The binder, a nanobody, covers a mostly helical surface on an HTH MerR-type domain-containing protein from Mycobacteriales, where small and hydrophobic side chains lie between acidic ones.

Target: MTIDVLPRSRRGVYGIAVTSELTGIGPQTLRLYERRGLLTPARTSGGTRRYSDDDLSRLARIAQLMDDGVNVAGIQRILALESENAELASRLEVRGDTPAQ

Starting binder: QVQLQESGGGLVQAGGSLRLSCAASGSIYRVNIMGWYRQAPGKQRELLASIISPRNINYADSVKDRFTISRDNAKNTVYLQINSLKPEDTAVYYCNSLIEDRTGRPGDYWGQGTQVTVSS

Co-folded model of the target and the binder:
């Protein structure tokens, strides 16, 4: 699989330091969020984390929800539901397919 | 399509102030992150400030006492107030934003830049 197959927003472009600067989320916290399944950044062949635009969008959403007073458990549920809604909406809009069961 | 447009640059005397603006327009669902960078001739582009929300604002150490970032979500506009300007602040200032379009897909967008020149 080549890079040309992935949507631009899923391509891992940002290192952990740049991601931390842009989001205000420290590197240890970024690793904790990964361990908790809140995001899954890509890795280079050498094992270095690379964050995509989708990852940064997700991190910005986490920061917004924390600012609204939502705890980590609530954030996990909201992100999962938002992801499911986005997938279903995308399938219905693009293909008109019956939603996946 | 999404576009960013900076304004507010110009020539200013050392010790003066400018307010830069950047407006996002087009098919926008959500503006995730807005930020400001600058690039002086022969130097790498550097992040100055970013804003996600009123409680998540980040500054580079070199500017945190002199620069203030803010955003007006109703106008999809980010501002950078730059005070106590020094000749070393001379650079092209770029707006950058992570924006979800109407399909919810995020993209990284840049303005064309606005020149700030600080004379001694």
């Amino acid at each position: 699989m080549t890079i040309d197959v992935l949507p631009r927003s899923r391509r891992g472009v940002y290192g952990i330091a740049v991601t931390s600067e842009l989001t205000g989320i420290g590197p240890q916290t970024l690793r904790l969020y990964e361990r908790r399944g809140l995001l899954t950044p890509a890795r280079t062949s050498g094992g270095t984390r690379r964050y995509s635009d989708d990852d940064l969008s997700r991190l910005a959403r986490i920061a917004q929800l924390m600012d609204d007073g939502v705890n980590v458990a609530g954030i996990q549920r909201i992100l999962a539901l938002e992801s499911e809604n986005a997938e279903l909406a995308s399938r219905l809009e693009v293909r008109g397919d019956t939603p996946a069961q | 399509q999404v576009q960013l447009q900076e304004s507010g640059g110009g020539l200013v005397q050392a010790g003066g102030s400018l307010r830069l603006s950047c407006a996002a327009s087009g098919s926008i669902y959500r503006v995730n992150i807005m930020g400001w960078y600058r690039q002086a001739p022969g130097k790498q582009r550097e992040l100055l400030a970013s804003i996600i929300s009123p409680r998540n604002i980040n500054y580079a150490d070199s500017v945190k006492d002199r620069f203030t970032i803010s955003r007006d979500n109703a106008k999809n506009t980010v501002y950078l107030q730059i005070n106590s300007l020094k000749p070393e602040d001379t650079a092209v200032y770029y707006c950058n934003s992570l924006i979800e379009d109407r399909t919810g897909r995020p993209g990284d967008y840049w303005g064309q830049g606005t020149q700030v020149t600080v004379s001694s």

Numbering runs sequentially along each chain, not by an antibody scheme. All structures and outcomes here are computed predictions, untested by experiment.

At the start, the binder's CDR1 lies against target S57 and A60, CDR2 spans target L22, T23, A63 and D67, and CDR3 covers target S9 and D53 through S57. Every mutation is in the binder, and each variant is compared with its parent, the best design so far.

## Variant 1: CDR3

Does T103→V disrupt association with the target?

Result: No, predicted association is about the same. T103 has no steady partner, whereas valine rests against target S90 and E93. Binder R102 gains a salt bridge to E93, but binder R105 leaves target S9, so gains and losses may cancel. The parent stays.

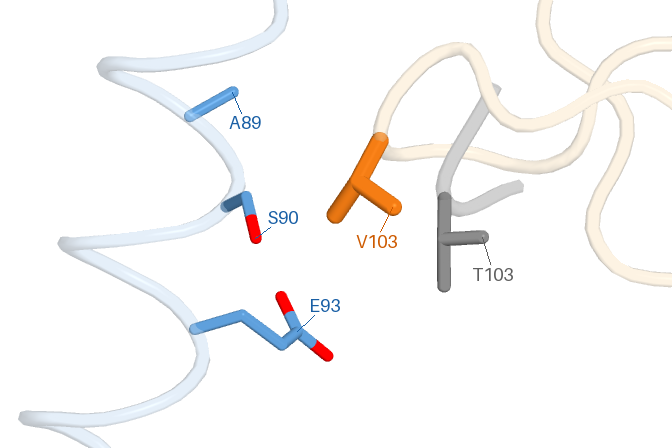
T103→V near target A89, S90 and E93, with the old side chain gray, the new one orange and target residues blue. Here and below, any dashes link polar atoms that lie close in one sampled model; the text goes by what most predictions agree on, which may be fewer bonds.

## Variant 2: CDR2 and CDR3

On a budget that covers only improvements, does S53→L/P106→R qualify?

Result: It doesn't; predicted binding falls sharply. Binder S53 hydrogen-bonds to target D67, and P106 nestles among target S9, D53, D54 and S57. The variant cannot be placed reliably. Leucine cannot make serine's bond and arginine may be too long, but either could be responsible.

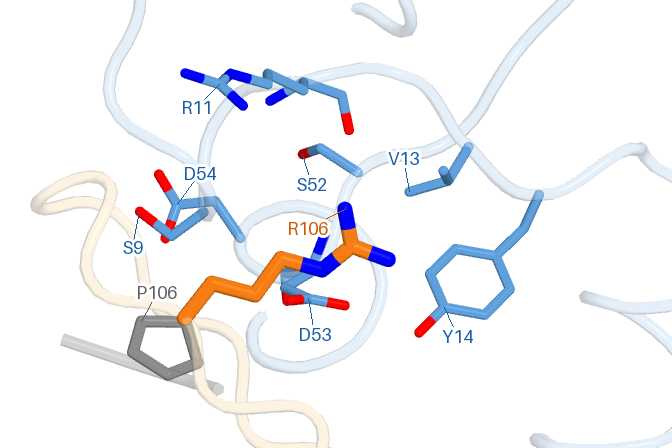
P106→R near target S9, D53 and D54, with the variant laid onto the parent's pose.

## Variant 3: CDR1

Where does I33→T stand relative to the parent?

Result: Behind it in predicted binding. Isoleucine presses against target A60, while the shorter, more polar threonine only grazes L22, T23 and A60. Binder N56 also loses its bond to the target T23 backbone. This patch seems to favor a larger hydrophobic side chain.

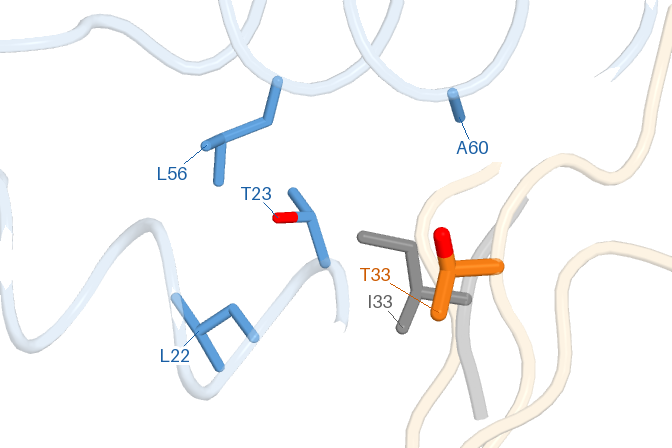
I33→T beside target L22, T23, L56 and A60.

## Variant 4: CDR1 and CDR3

True or false: I33→S/P106→S makes a weaker binder.

Result: True, it is predicted to be much weaker, with no dependable pose. The mutations remove nonpolar contact with target A60 and with the D53–S57 stretch. Shortening residue 33 already looks costly, but serine 106 cannot be judged separately.

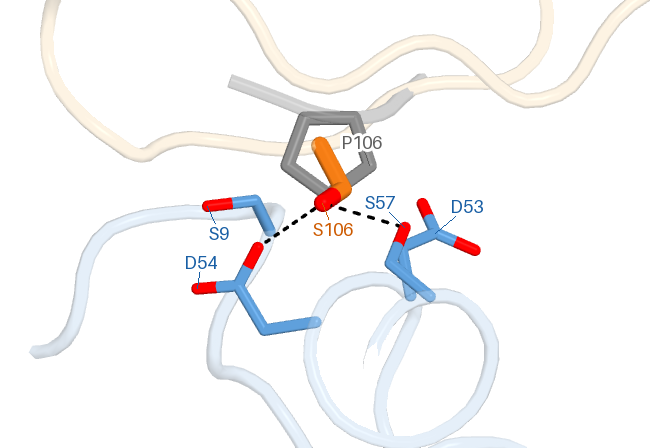
P106→S among target S9, D53, D54 and S57.

## Variant 5: CDR3

True or false: D108→S costs the binder some binding.

Result: False; the predicted gain is large. Both side chains merely brush target Y14 and D53, so the likely benefit is removing a negative charge near D53. Elsewhere, binder N58 gains a hydrogen bond to the target E21 backbone, while N56 loses its bond to target T23. This becomes the parent.

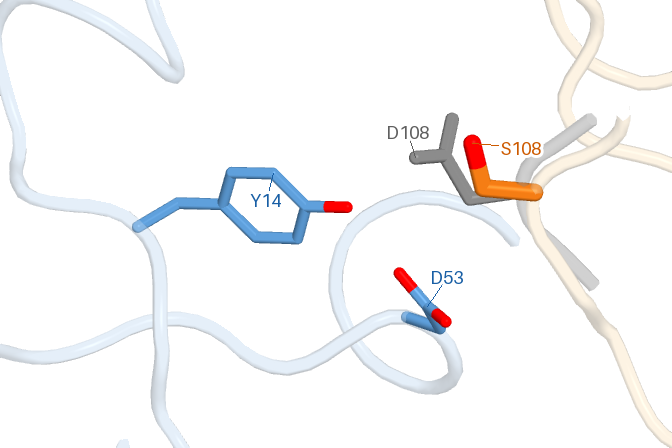
D108→S near target Y14 and D53.

## Variant 6: CDR2 and CDR3

With I52→T/P106→S swapped in, does the binder hold on any differently?

Result: Yes, it is predicted to hold on better. I52 lies against target T23, A60 and A63. Threonine keeps the A60 contact, bonds to the T23 backbone, and bonds to Q64 through its own backbone.

Serine 106 stays against target D53 and hydrogen-bonds to S57. Unlike proline it has a backbone NH, and its backbone now bonds to D54. Binder E100 loses its own bond to S57. Small polar residues appear to suit these sites, though neither mutation can take sole credit. Both carry forward.

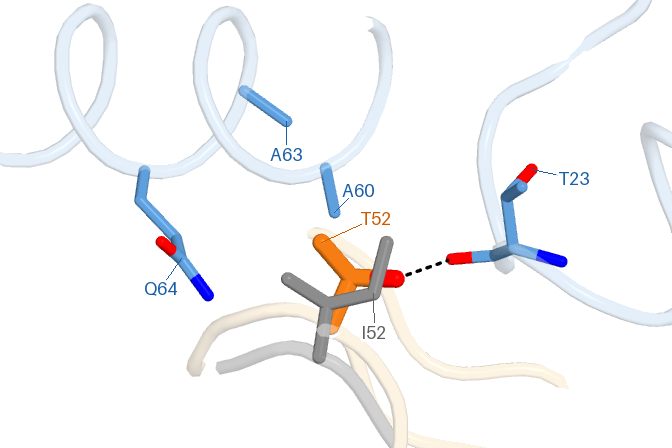
I52→T among target T23, A60, A63 and Q64.

## Variant 7: CDR2

Does P54→Y/R55→K disrupt association with the target?

Result: Yes, predicted association is badly disrupted. P54 hardly reaches target D67, whereas tyrosine meets A60 and A63 and bonds to the T23 backbone. Lysine loses R55's hold on D67, and binder S50 and T52 lose their bonds to the target's E21–T23 backbone. The ring may be displacing the loop.

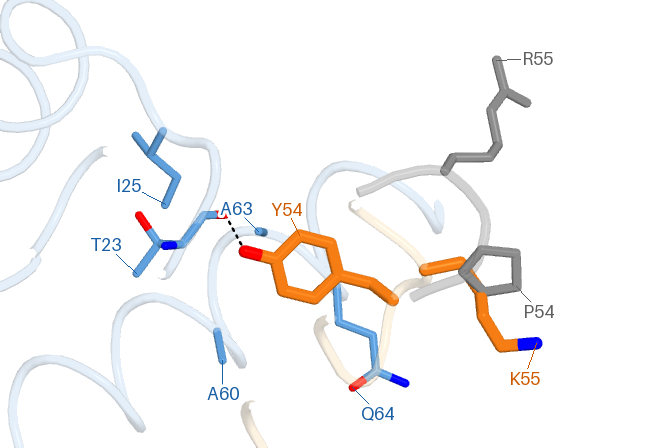
P54→Y/R55→K near target T23, A60, A63 and Q64, with the parent laid onto the new pose.

## Variant 8: CDR2

If only improvements are worth making, does T52→Y qualify?

Result: It doesn't; predicted binding drops steeply. Tyrosine still bonds to the target T23 backbone and touches more of T23 and A63, but the Q64 bond goes. Binder S50 also loses its bonds to target E21 and L22, suggesting that the ring pushes its neighbors out of place.

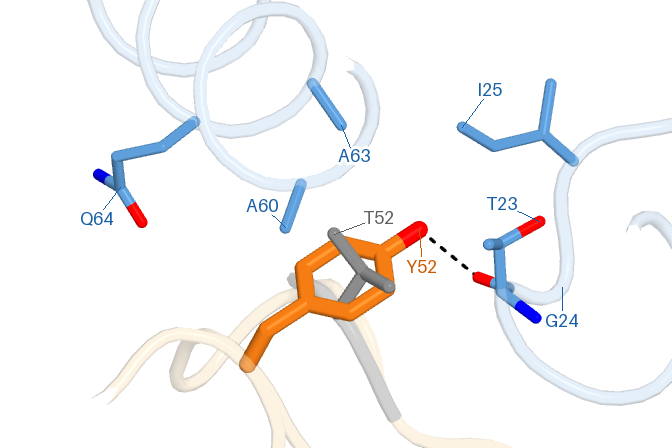
T52→Y among target T23, I25, A60, A63 and Q64.

## Variant 9: CDR3

Where does T103→V stand against the current parent?

Result: Level with it in predicted binding. Threonine now touches target A89 and S90. The similarly shaped valine adds E93, while binder R105 slips off target P7. The hydroxyl seems dispensable, and the parent stays.

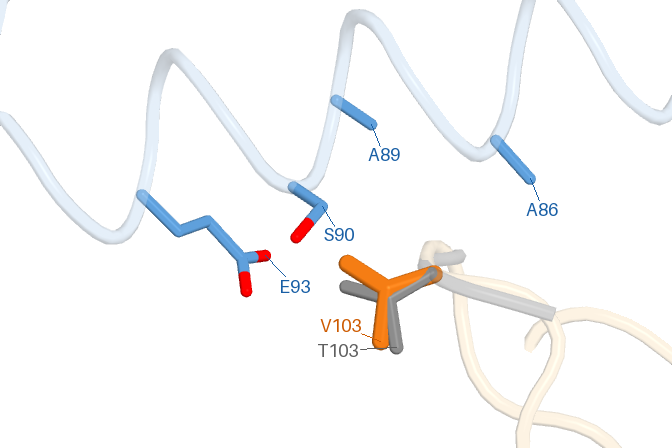
T103→V beside target A86, A89, S90 and E93.

## Variant 10: CDR3

True or false: G107→A/S108→N makes a weaker binder.

Result: False, it is predicted to be stronger. G107 skims target D53, and neither its replacement nor S108 has a steady partner. Asparagine 108 hydrogen-bonds to D53, offering a donor without aspartate's charge. That plausibly explains the gain, although alanine could help by stiffening the loop. Binder R55 loses its backbone bond to target D67. Both mutations carry forward.

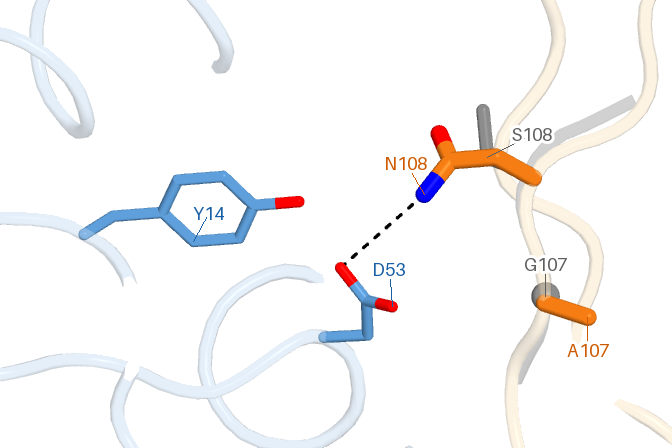
G107→A/S108→N near target Y14 and D53.

## Variant 11: CDR1 and CDR3

True or false: R30→Y/R102→Q costs some binding.

Result: True, predicted binding declines. R30 forms a salt bridge with target E82 despite lying against the like-charged R61. Tyrosine keeps the R61 contact but offers E82 only a hydrogen bond. Residue 102 touches the target lightly either way, though glutamine no longer reaches E93. Losing positive charge near these glutamates may be the cost.

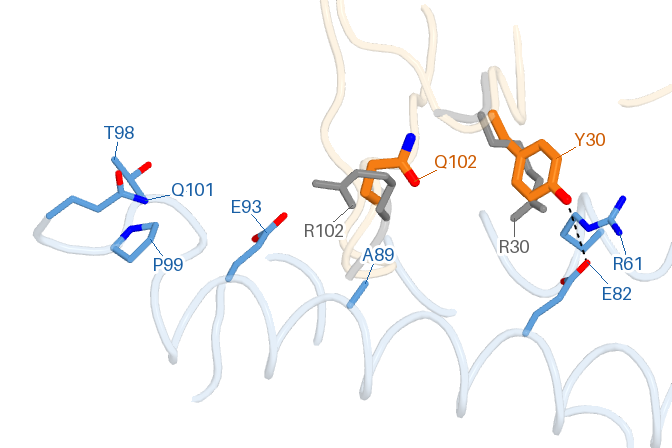
R30→Y/R102→Q near target R61, E82, A89 and E93.

## Variant 12: CDR2

Does swapping in S50→F/N58→H change the binder's hold?

Result: Yes, its predicted hold is far weaker. S50 bonds to the backbone of target E21 and L22, and N58 to that of E21. Phenylalanine only leans on these residues, and histidine scarcely reaches E21. The exposed backbone here seems to need compact hydrogen-bonding partners.

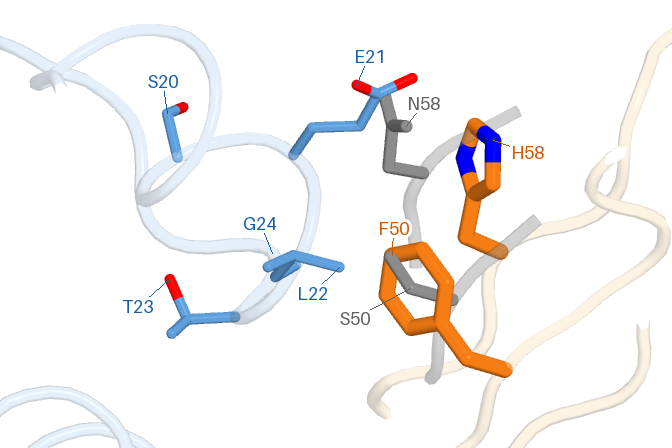
S50→F/N58→H along target S20 through G24.

## Variant 13: CDR3

Does R102→N/S106→R disrupt association with the target?

Result: Yes, severely, according to the prediction. Asparagine loses R102's faint contacts around target A89 and E93. Arginine 106 forms a salt bridge with target D54 but gives up serine's close fit against D53 and its bonds to D54 and S57. Matching charge apparently cannot replace that fit, though residue 102 may contribute.

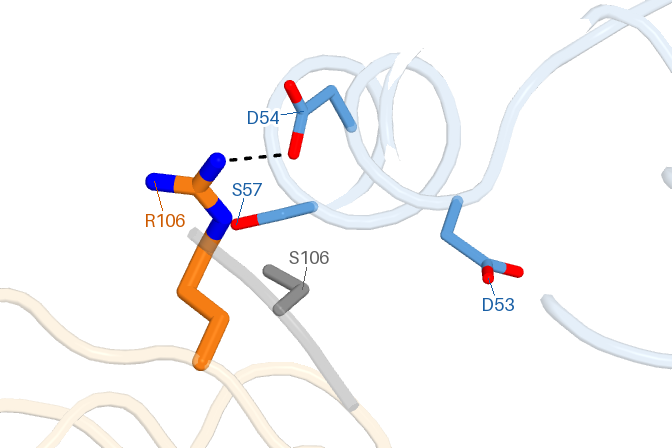
S106→R beside target D53, D54 and S57.

## Variant 14: CDR2 and CDR3

With funds only for better binders, does R55→Q/S106→R qualify?

Result: It doesn't; predicted binding plunges, and no reliable pose emerges. The parent's R55 lies against target D67, and glutamine removes its complementary charge. Arginine 106 again replaces the serine that bonds to target D54 and S57. Every variant carrying it fares badly, although it is never tried alone.

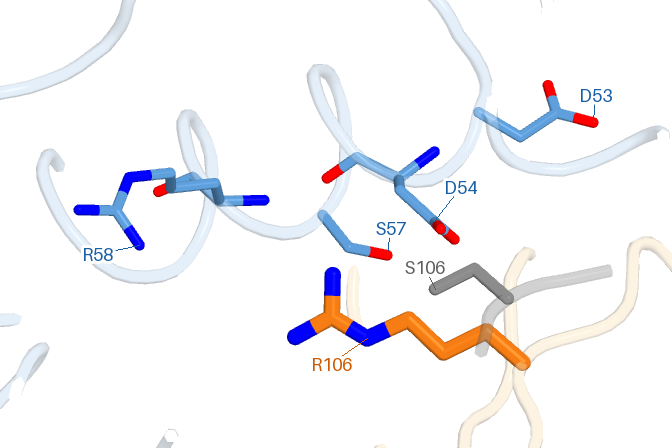
S106→R near target D53, D54, S57 and R58, with the variant laid onto the parent's pose.

## Variant 15: CDR1 and CDR2

Where does N32→L/T52→F stand relative to the parent?

Result: Far behind in predicted binding, with its placement uncertain. Leucine cannot reproduce N32's hydrogen bond to target S57. Phenylalanine lacks the hydroxyl that T52 offers target T23 and, like tyrosine, may be too bulky.

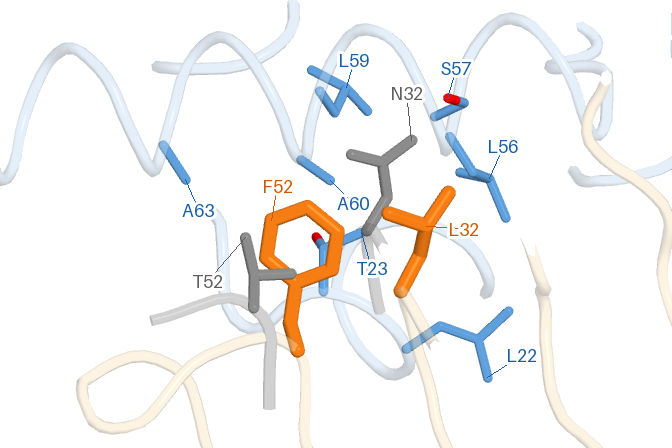
N32→L/T52→F near target T23, S57, A60 and A63.

## Variant 16: CDR1 and CDR2

True or false: N32→L/T52→I makes a weaker binder.

Result: True, it is predicted to be weaker. Leucine still touches target S57 and A60 but loses the hydrogen bond. Isoleucine contacts target T23, I25, A60 and A63 without threonine's bonds to T23 and Q64. The loss is milder than with N32→L/T52→F, which points to the ring as an extra burden there.

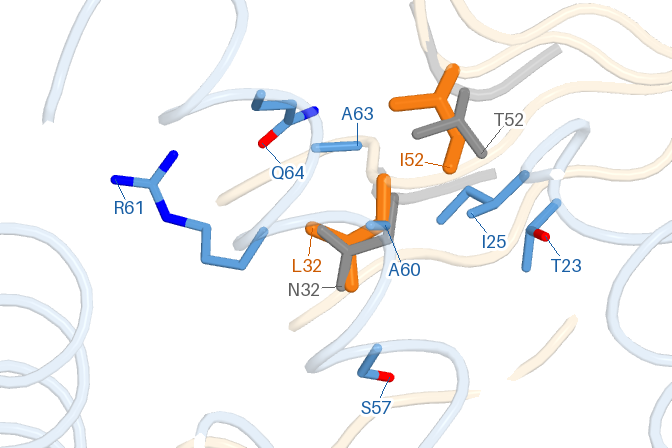
N32→L/T52→I near target T23, I25, S57, A60 and Q64.

## Variant 17: CDR1 and CDR3

True or false: I33→S/T103→S costs some binding.

Result: True, predicted binding goes down. I33 fits against target T23, L56 and A60, where serine makes only glancing contact, and binder S50 loses its bond to target L22. Serine 103 also draws back from target S90. Given the result for I33→T, position 33 is the likelier cause.

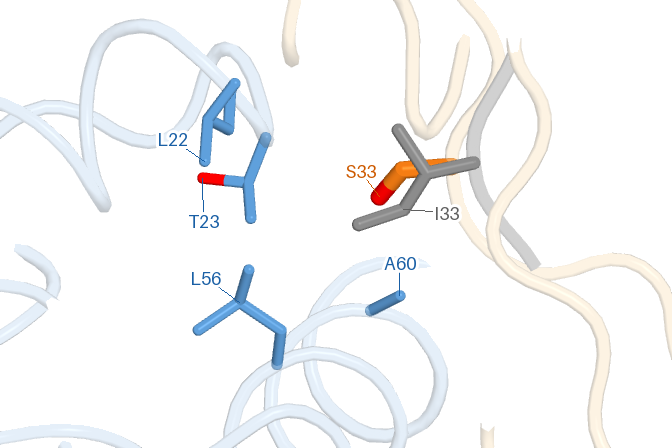
I33→S beside target L22, T23, L56 and A60.

## What the target wants

The best design comes from variant 10 and differs from the start by I52→T/P106→S/G107→A/D108→N. Its predicted binding is far better, and its interface is modelled with confidence.

Final binder: QVQLQESGGGLVQAGGSLRLSCAASGSIYRVNIMGWYRQAPGKQRELLASITSPRNINYADSVKDRFTISRDNAKNTVYLQINSLKPEDTAVYYCNSLIEDRTGRSANYWGQGTQVTVSS

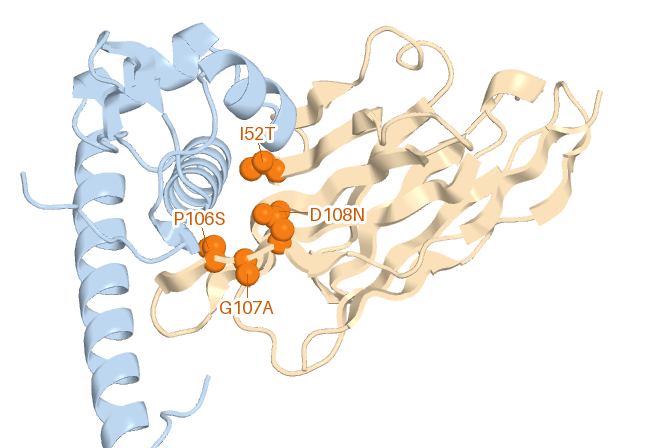
The final complex, with the target pale blue, the binder pale orange and side chains that differ from the start as orange spheres.

The predictions favor a hydrophobic side chain at binder position 33, against target T23, L56 and A60, surrounded by compact polar residues. Binder S50, T52 and N58 bond to the target's E21–T23 backbone, N32 and S106 to S57, and S53 and N56 to D67. Near target D53, position 108 does best uncharged, with asparagine supplying a hydrogen bond. Binder R30 and R55, facing target E82 and D67, look worth keeping, while position 103 accepts threonine or valine.

The predictions disfavor a negative charge at 108, a small polar residue at 33 and an aromatic ring at 52. On the evidence of paired mutations only, they also disfavor rings at 50 and 54, leucine at 32 and arginine at 106.